# A nanobody against ribonuclease P protein component 2

How does a binder cover a surface that is both greasy and charged? This site, on ribonuclease P protein component 2 from a Candidatus Bathyarchaeota archaeon, mixes exposed strand backbone and hydrophobic side chains with arginines and lysines. A partner must exclude water from the nonpolar parts without leaving polar groups stranded.

Target sequence: MRRARHTPHQGGQRLLKRAKRRYLALRIDADESPEAKELINTIWEAVTKLYGEHGASLTSMALITYNADAKTAVIRASLETLNQLRAAIATITAIRNKEAAVHVDAVSGTIKALAQKLQTQNVTQHKA

Starting nanobody: EVQLVESGGGLVQAGGSLRLSCVASGISERFIHMAWYRQPPGNERDWVATIINGKTAAADSVKGRFTVSRDNAKNTLYLQMNSLEPEDTATYYCWDVDEDIWGQGTLVTVSS

The two are predicted to dock like this:
Amino acid sequence: MRRARHTPHQGGQRLLKRAKRRYLALRIDADESPEAKELINTIWEAVTKLYGEHGASLTSMALITYNADAKTAVIRASLETLNQLRAAIATITAIRNKEAAVHVDAVSGTIKALAQKLQTQNVTQHKA
Amino acid sequence: EVQLVESGGGLVQAGGSLRLSCVASGISERFIHMAWYRQPPGNERDWVATIINGKTAAADSVKGRFTVSRDNAKNTLYLQMNSLEPEDTATYYCWDVDEDIWGQGTLVTVSS
Repeated sequence: MRRARHTPHQGGQRLLKRAKRRYLALRIDADESPEAKELINTIWEAVTKLYGEHGASLTSMALITYNADAKTAVIRASLETLNQLRAAIATITAIRNKEAAVHVDAVSGTIKALAQKLQTQNVTQHKA
Repeated sequence: EVQLVESGGGLVQAGGSLRLSCVASGISERFIHMAWYRQPPGNERDWVATIINGKTAAADSVKGRFTVSRDNAKNTLYLQMNSLEPEDTATYYCWDVDEDIWGQGTLVTVSS
């Protein structure tokens, strides 16, 4: 492969034993909401800087949805490289040369469970 | 066993409209987590729009022009594309997020 992709894997076949994946709820801390492509490219570049292009491709990172008004996103990645991805995300200080940070608010195996974790965290924060 | 087939692509003049369809077959009954991606010629696949549990989101570049909808009776996901621009020229793919299944794609060409 001449260039790693940050989009979902093309032509994925179902195997008897599928690689485990995780969904990450992201919160973008920036004055202006970035475009979805800018966000994904920044995360890809951060992984590549720390772990190389091969390491980045192993994340199998894919954007599921992005809400620019709320500055939130959901991405999917492989479980095997989740810690590397989270570490790379923590190093982000800018998106398209504008100061920014990206926070991982929750991680789950399903989109439904991700939403439940976010609701629980919101209730806990209110009670604290 | 879930299969996705996109259709509705073609050649259209700038400012025109197209409606893409993605028909699902197999076990998936509800189309609850679906997305549209596109791949411009010579470029990477880019996120276009997502529908999750009836809630939709779209990339800034297509907001207000593209609308995702579904017809549960026909097991069909739609992408209504209005005010098309040459930059929208791409192969459009639908994606079943839960099953991790992609369609074969449908080509949209927007001429100036």

Numbering is sequential along each chain, rather than following an antibody scheme. All structures and outcomes here are computed, each effect coming from a comparison of predicted interfaces rather than a measurement.

At the start, the binder's framework Tyr37 and CDR2 Thr50 hydrogen-bond to the backbone of target Leu63 and Ile64, respectively. Framework Trp47 lies against target Ala36, Leu63, Thr65 and Tyr66, framework Asp46 pairs with target Lys37, and CDR1 His33 rests on target Ile111. Each round changes the template, meaning the best binder so far.

## Round 1: valine 97 to methionine

The binder's Val97, in CDR3, nestles against target Tyr23, Ile64 and Ile111. Assume methionine replaces it. Is binding predicted to drop?

Result: Yes, it is predicted to drop sharply. The binder shifts, and Met97 keeps only Ile64. A long, flexible side chain probably fits this hydrophobic patch less well than a compact, branched one.

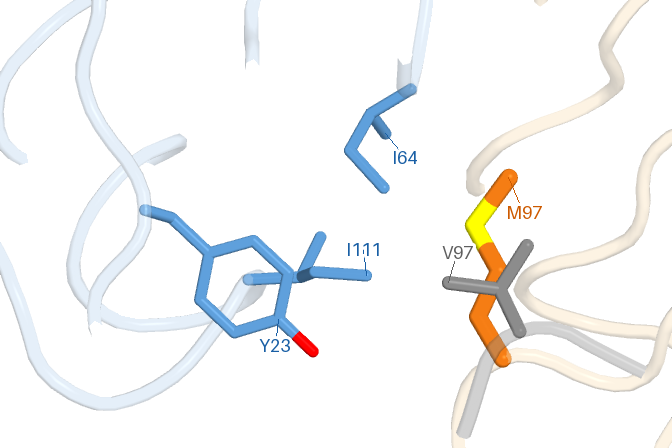
Valine 97 to methionine beside target Tyr23, Ile64 and Ile111, with the old side chain gray, the new one orange and target residues blue. The close-ups each come from a single predicted structure, whose polar contacts are dashed; only those that persist from model to model count as bonds in the text.

## Round 2: isoleucine 52 to valine, valine 97 to glutamate

In CDR2, Ile52 touches target Thr65 and Ile111, the latter shared with Val97. Should this pair of changes be considered a predicted gain in binding?

Result: No, it is a large predicted loss, and the binder has no reliable placement. Burying a carboxylate among nonpolar groups is a plausible cause, although the smaller residue at 52 may contribute.

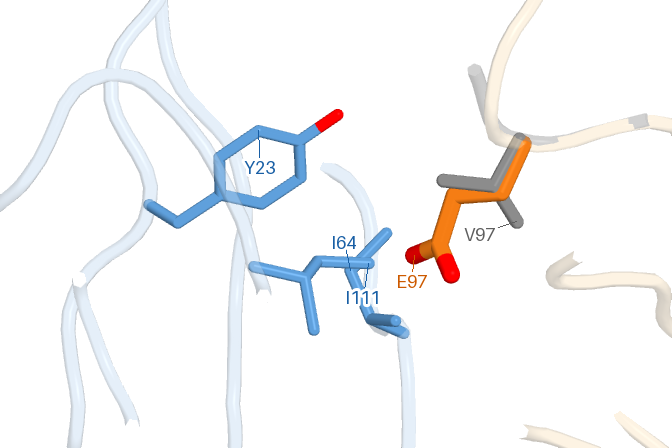
Valine 97 to glutamate, overlaid on the template's pose, near target Tyr23, Ile64 and Ile111.

## Round 3: tryptophan 95 to phenylalanine, aspartate 98 to leucine

Both positions are in CDR3. Trp95 leans on target Ile64 and Arg76, while Asp98 only grazes target Arg21, Tyr23 and Ile111. Would these changes be a step backward?

Result: Yes, predicted binding worsens greatly, and the docking becomes uncertain. Phenylalanine may cover too little surface, or leucine may suit the charged surroundings poorly. This round cannot separate the two.

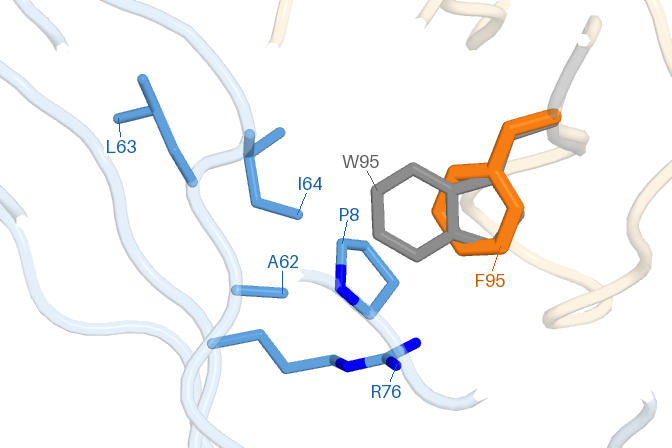
Tryptophan 95 to phenylalanine, overlaid on the template's pose, near target Ala62, Leu63, Ile64 and Arg76.

## Round 4: isoleucine 101 to valine

The binder's Ile101, in CDR3, has no lasting contact with the target. Gain, loss or no change from shortening it?

Result: Essentially no change is predicted. Val101 makes no lasting contact either, so the missing carbon probably matters little. The template keeps isoleucine.

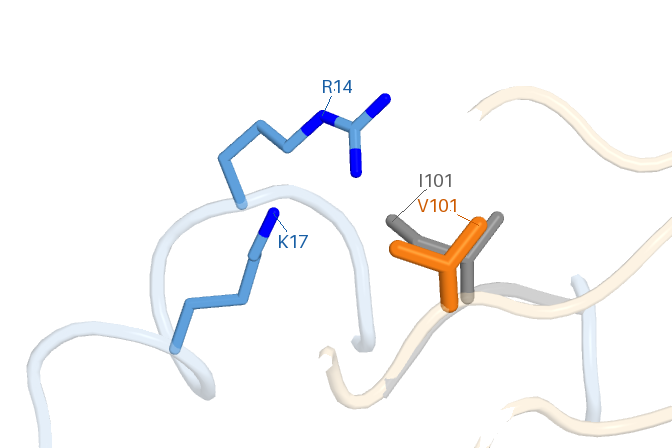
Isoleucine 101 to valine, with target Arg14 and Lys17.

## Round 5: valine 97 to proline, aspartate 98 to glutamate

Val97 sits on the target's Tyr23, Ile64 and Ile111, with Asp98 at the fringe of that patch. True or false: this variant would outperform the template.

Result: False, it is predicted to underperform badly, with no dependable binding position. Proline restricts the backbone and removes an amide hydrogen, which could distort CDR3, but the longer acid at 98 may share the blame.

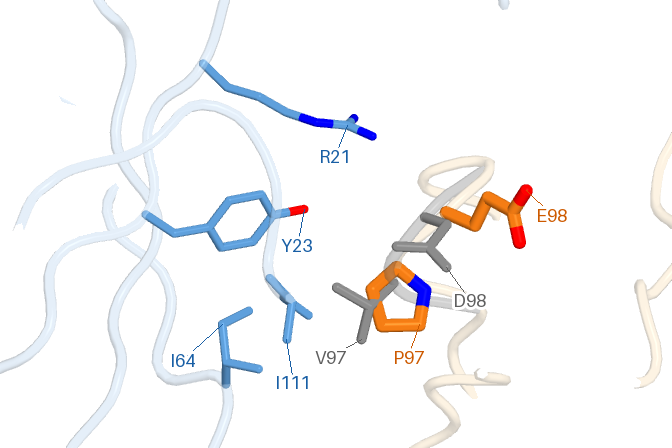
Valine 97 to proline and aspartate 98 to glutamate, overlaid on the template's pose, near target Arg21, Tyr23, Ile64 and Ile111.

## Round 6: threonine 50 to asparagine, alanine 57 to glycine

Besides its hydrogen bond to the backbone of target Ile64, Thr50 touches target Thr65. Ala57, also in CDR2, brushes target Thr65 and Tyr66. With both replaced, is binding predicted to drop?

Result: Yes, a steep drop is predicted, and the modelled complex is unreliable. Asparagine may miss the hydrogen-bond geometry of threonine, and glycine may loosen the backbone. Either could be responsible.

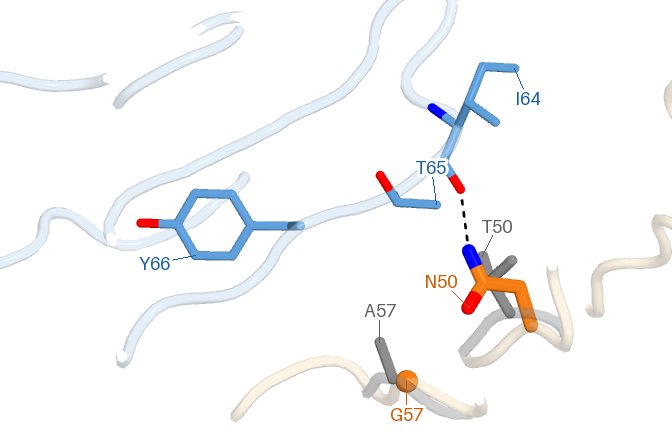
Threonine 50 to asparagine and alanine 57 to glycine, with target Ile64, Thr65 and Tyr66.

## Round 7: valine 97 to isoleucine

Val97 contacts target Tyr23, Ile64 and Ile111, and isoleucine adds one carbon. Should this be considered a gain-of-binding variant?

Result: Yes, it gains predicted binding and becomes the template. Ile97 touches Tyr23 and Ile64, although in this model it loses Ile111, and the binder's Ile52 loses target Thr65. The contacts therefore do not explain the gain. Isoleucine may fill the space better while keeping the branching near the backbone that methionine lacks.

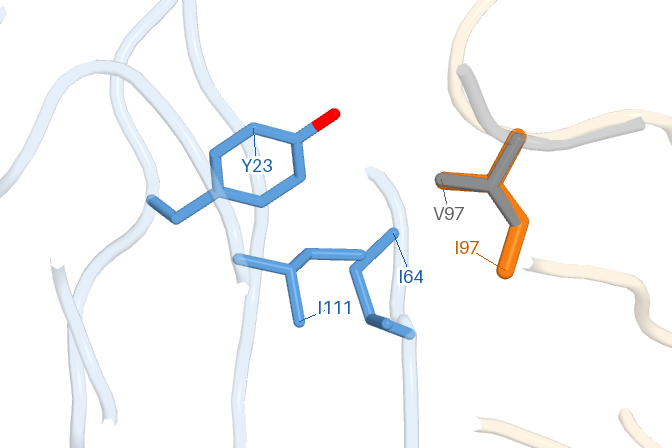
Valine 97 to isoleucine, with target Tyr23, Ile64 and Ile111.

## Round 8: alanine 57 to aspartate

The binder's Ala57 only just reaches target Thr65 and Tyr66. Would an acid here be a step backward?

Result: No, it is a predicted step forward, and Asp57 joins Ile97 in the template. It hydrogen-bonds to target Thr65 and Asn67 and lies against Tyr66 and Asn67. The carboxylate likely helps by accepting hydrogen bonds from polar groups that a methyl cannot satisfy.

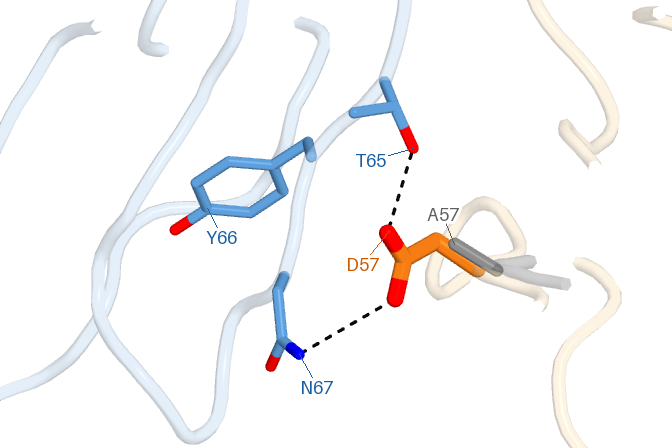
Alanine 57 to aspartate, with target Thr65, Tyr66 and Asn67.

## Round 9: serine 28 to threonine

Ser28, in CDR1, makes no consistent contact with the target. Gain, loss or no change from an extra methyl?

Result: No appreciable change is predicted. Thr28 also stays clear of the target, which probably explains the tie. Serine remains.

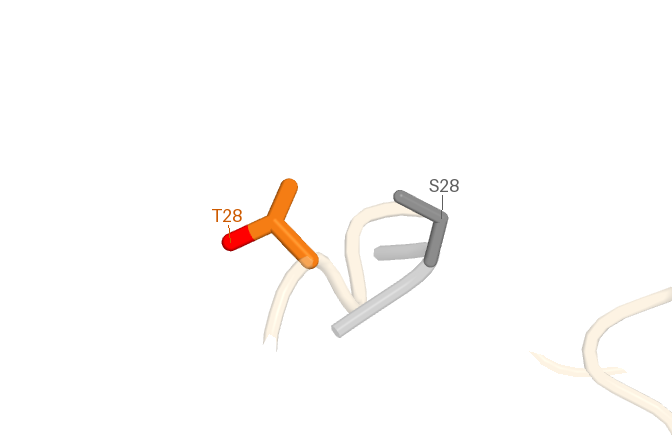
Serine 28 to threonine, with no target residue near enough to draw.

## Round 10: tryptophan 95 to arginine

The broad ring of Trp95 covers target Ile64 and Arg76. True or false: arginine here would outperform the template.

Result: False, it is predicted to fall far short. Arg95 brings a positive charge close to Arg76. That target residue gains a backbone hydrogen bond with the binder's Ile97 and packing with its Asp100, but these apparently cannot offset the repulsion and the lost ring.

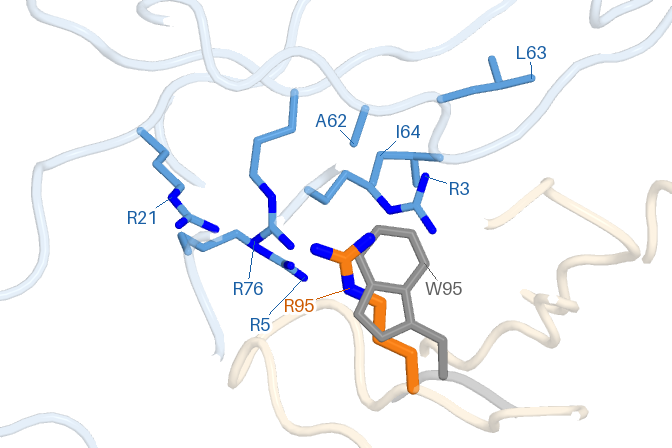
Tryptophan 95 to arginine, with target residues including Arg21, Ile64 and Arg76.

## Round 11: aspartate 98 to threonine

In this template, Asp98 skims target Arg21 and Ile111. Assume threonine is introduced. Is binding predicted to drop?

Result: Yes, it is predicted to drop, though less severely than in the previous round. The binder docks differently, with Thr98 against target Ala62 and making a backbone hydrogen bond with target Arg76. Aspartate may help hold the original arrangement through its charge or its effect on loop shape, despite touching so little.

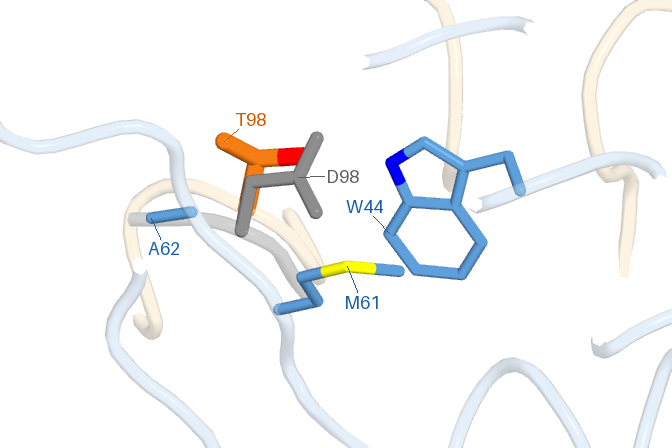
Aspartate 98 to threonine, with the template overlaid on the new pose, near target Trp44, Met61 and Ala62.

## Round 12: aspartate 100 to phenylalanine

Asp100, in CDR3, forms a salt bridge with target Arg76 and touches target Arg21. Should the phenylalanine variant be considered a gain in binding?

Result: No, it loses heavily in predicted binding and finds no convincing placement. An aromatic ring can stack against arginine but cannot balance its charge, so losing the salt bridge is the likely cause.

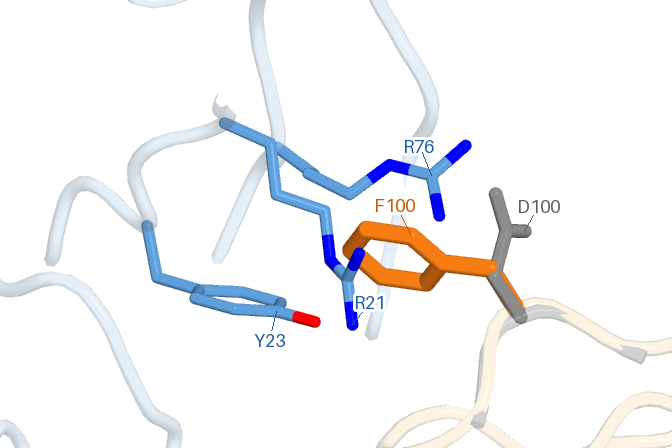
Aspartate 100 to phenylalanine, overlaid on the template's pose, near target Arg21, Tyr23 and Arg76.

## Round 13: isoleucine 97 to aspartate, aspartate 98 to tyrosine

As modelled for this round, Ile97 touches target Tyr23, Ile64 and also Ile111, while Asp98 lightly meets target Arg21 and Ile111. Would these changes be a step backward?

Result: Yes, predicted binding is far worse, and no trustworthy complex emerges. Moving the acid onto the hydrophobic patch is probably costly, though the bulky tyrosine could also interfere.

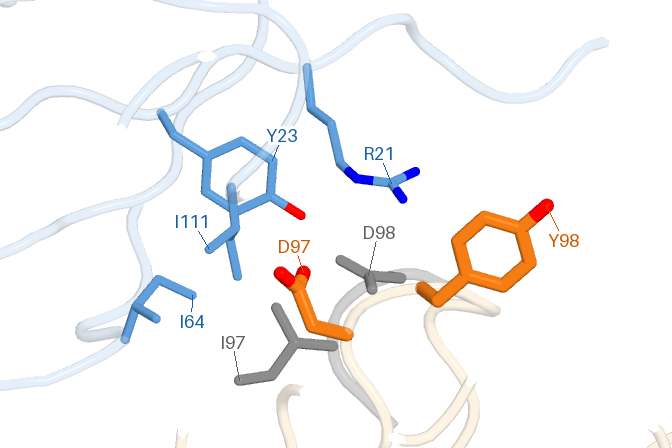
Isoleucine 97 to aspartate and aspartate 98 to tyrosine, overlaid on the template's pose, near target Arg21, Tyr23, Ile64 and Ile111.

## Round 14: arginine 30 to serine, isoleucine 52 to leucine

Arg30, in CDR1, has no stable contact with the target, and Ile52 now touches only target Ile111. Gain, loss or no change from the pair?

Result: A gain is predicted, and both changes enter the template. Leu52 reaches target Ile64, Thr65 and Ile111, while Ser30 stays out of the interface. Leucine branches farther from the backbone, which may improve the fit, but removing a positive charge could also help against this arginine-rich target. Neither change is tested alone.

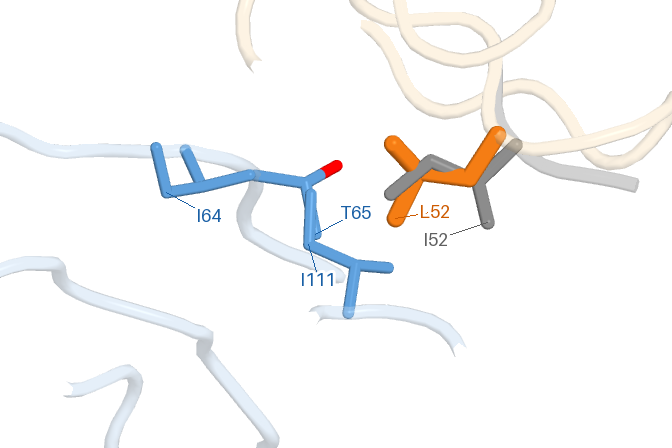
Isoleucine 52 to leucine, with target Ile64, Thr65 and Ile111.

## Round 15: aspartate 57 to lysine, aspartate 100 to tyrosine

Asp57 hydrogen-bonds to target Thr65 and Asn67, and Asp100 now forms salt bridges with both target Arg21 and Arg76. True or false: this variant would outperform the template.

Result: False, it is predicted to do much worse, with its position on the target unresolved. Lysine cannot accept the hydrogen bonds and tyrosine cannot form the salt bridges, so both changes may hurt.

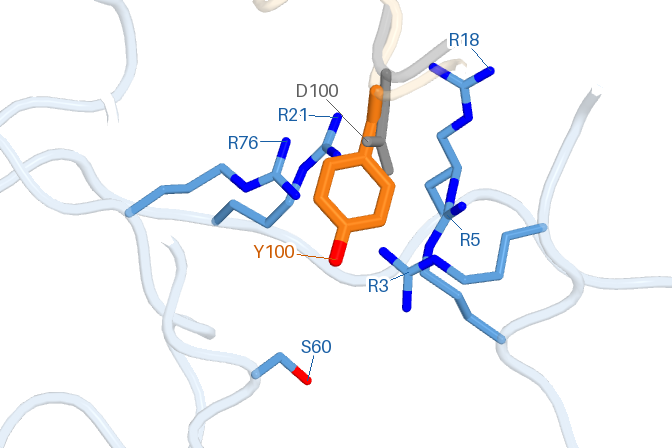
Aspartate 100 to tyrosine, overlaid on the template's pose, with target residues including Arg21 and Arg76.

## Round 16: aspartate 57 to serine, aspartate 100 to leucine

Again Asp57 engages target Thr65, Tyr66 and Asn67, and Asp100 pairs with target Arg21 and Arg76. Assume both are replaced. Is binding predicted to drop?

Result: Yes, it is predicted to drop a long way, and the docking is again doubtful. Serine can hydrogen-bond but may be too short, and leucine offers the arginines no countercharge. Their separate effects are unknown, although round 12 suggests that losing Asp100 could suffice.

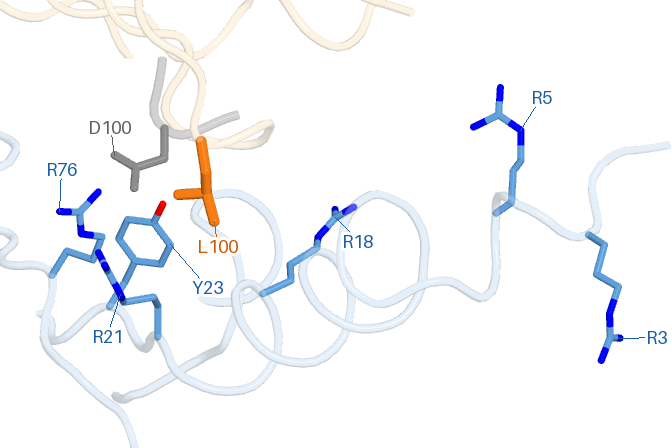
Aspartate 100 to leucine, with target residues including Arg21, Tyr23 and Arg76.

## What this target wants

The best design is the template from round 14, carrying arginine 30 to serine, isoleucine 52 to leucine, alanine 57 to aspartate and valine 97 to isoleucine. Its interface is confidently modelled, and it is predicted to bind far better than the starting nanobody.

Final nanobody: EVQLVESGGGLVQAGGSLRLSCVASGISESFIHMAWYRQPPGNERDWVATILNGKTDAADSVKGRFTVSRDNAKNTLYLQMNSLEPEDTATYYCWDIDEDIWGQGTLVTVSS

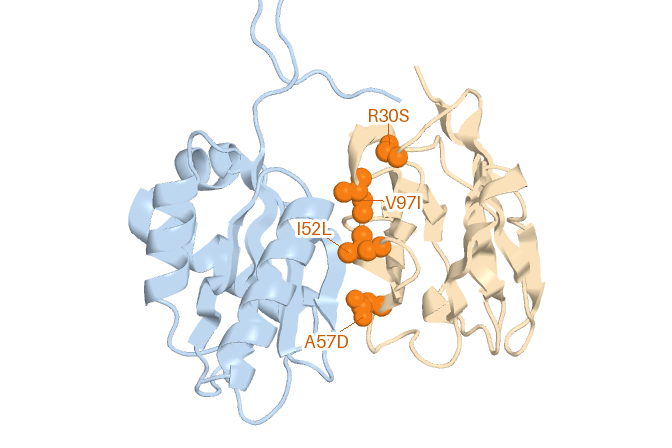
The final complex, with the target pale blue, the binder pale orange and side chains that differ from the start as orange spheres.

At the center, the predictions favor branched hydrophobic side chains: binder Ile97 against target Tyr23, Ile64 and Ile111, and Leu52, gained together with Ser30, against target Ile64, Thr65 and Ile111. They also favor the large ring of Trp95 over target Ile64 and Arg76.

At the edges, they favor two aspartates: Asp57 to hydrogen-bond with target Thr65 and Asn67, and Asp100 to pair with target Arg21 and Arg76. Asp98 and Thr50 also appear worth keeping, though Thr50 is changed only as part of a pair. His33, Tyr37, Asp46 and Trp47 hold their contacts in the final model but are never varied, while conservative changes at 28 and 101 make little difference.

The predictions argue against methionine at binder position 97 and, less directly, an acid or proline there. They also disfavor a positive charge at 95, beside target Arg76, and any aromatic or greasy replacement tried for the acid at 100.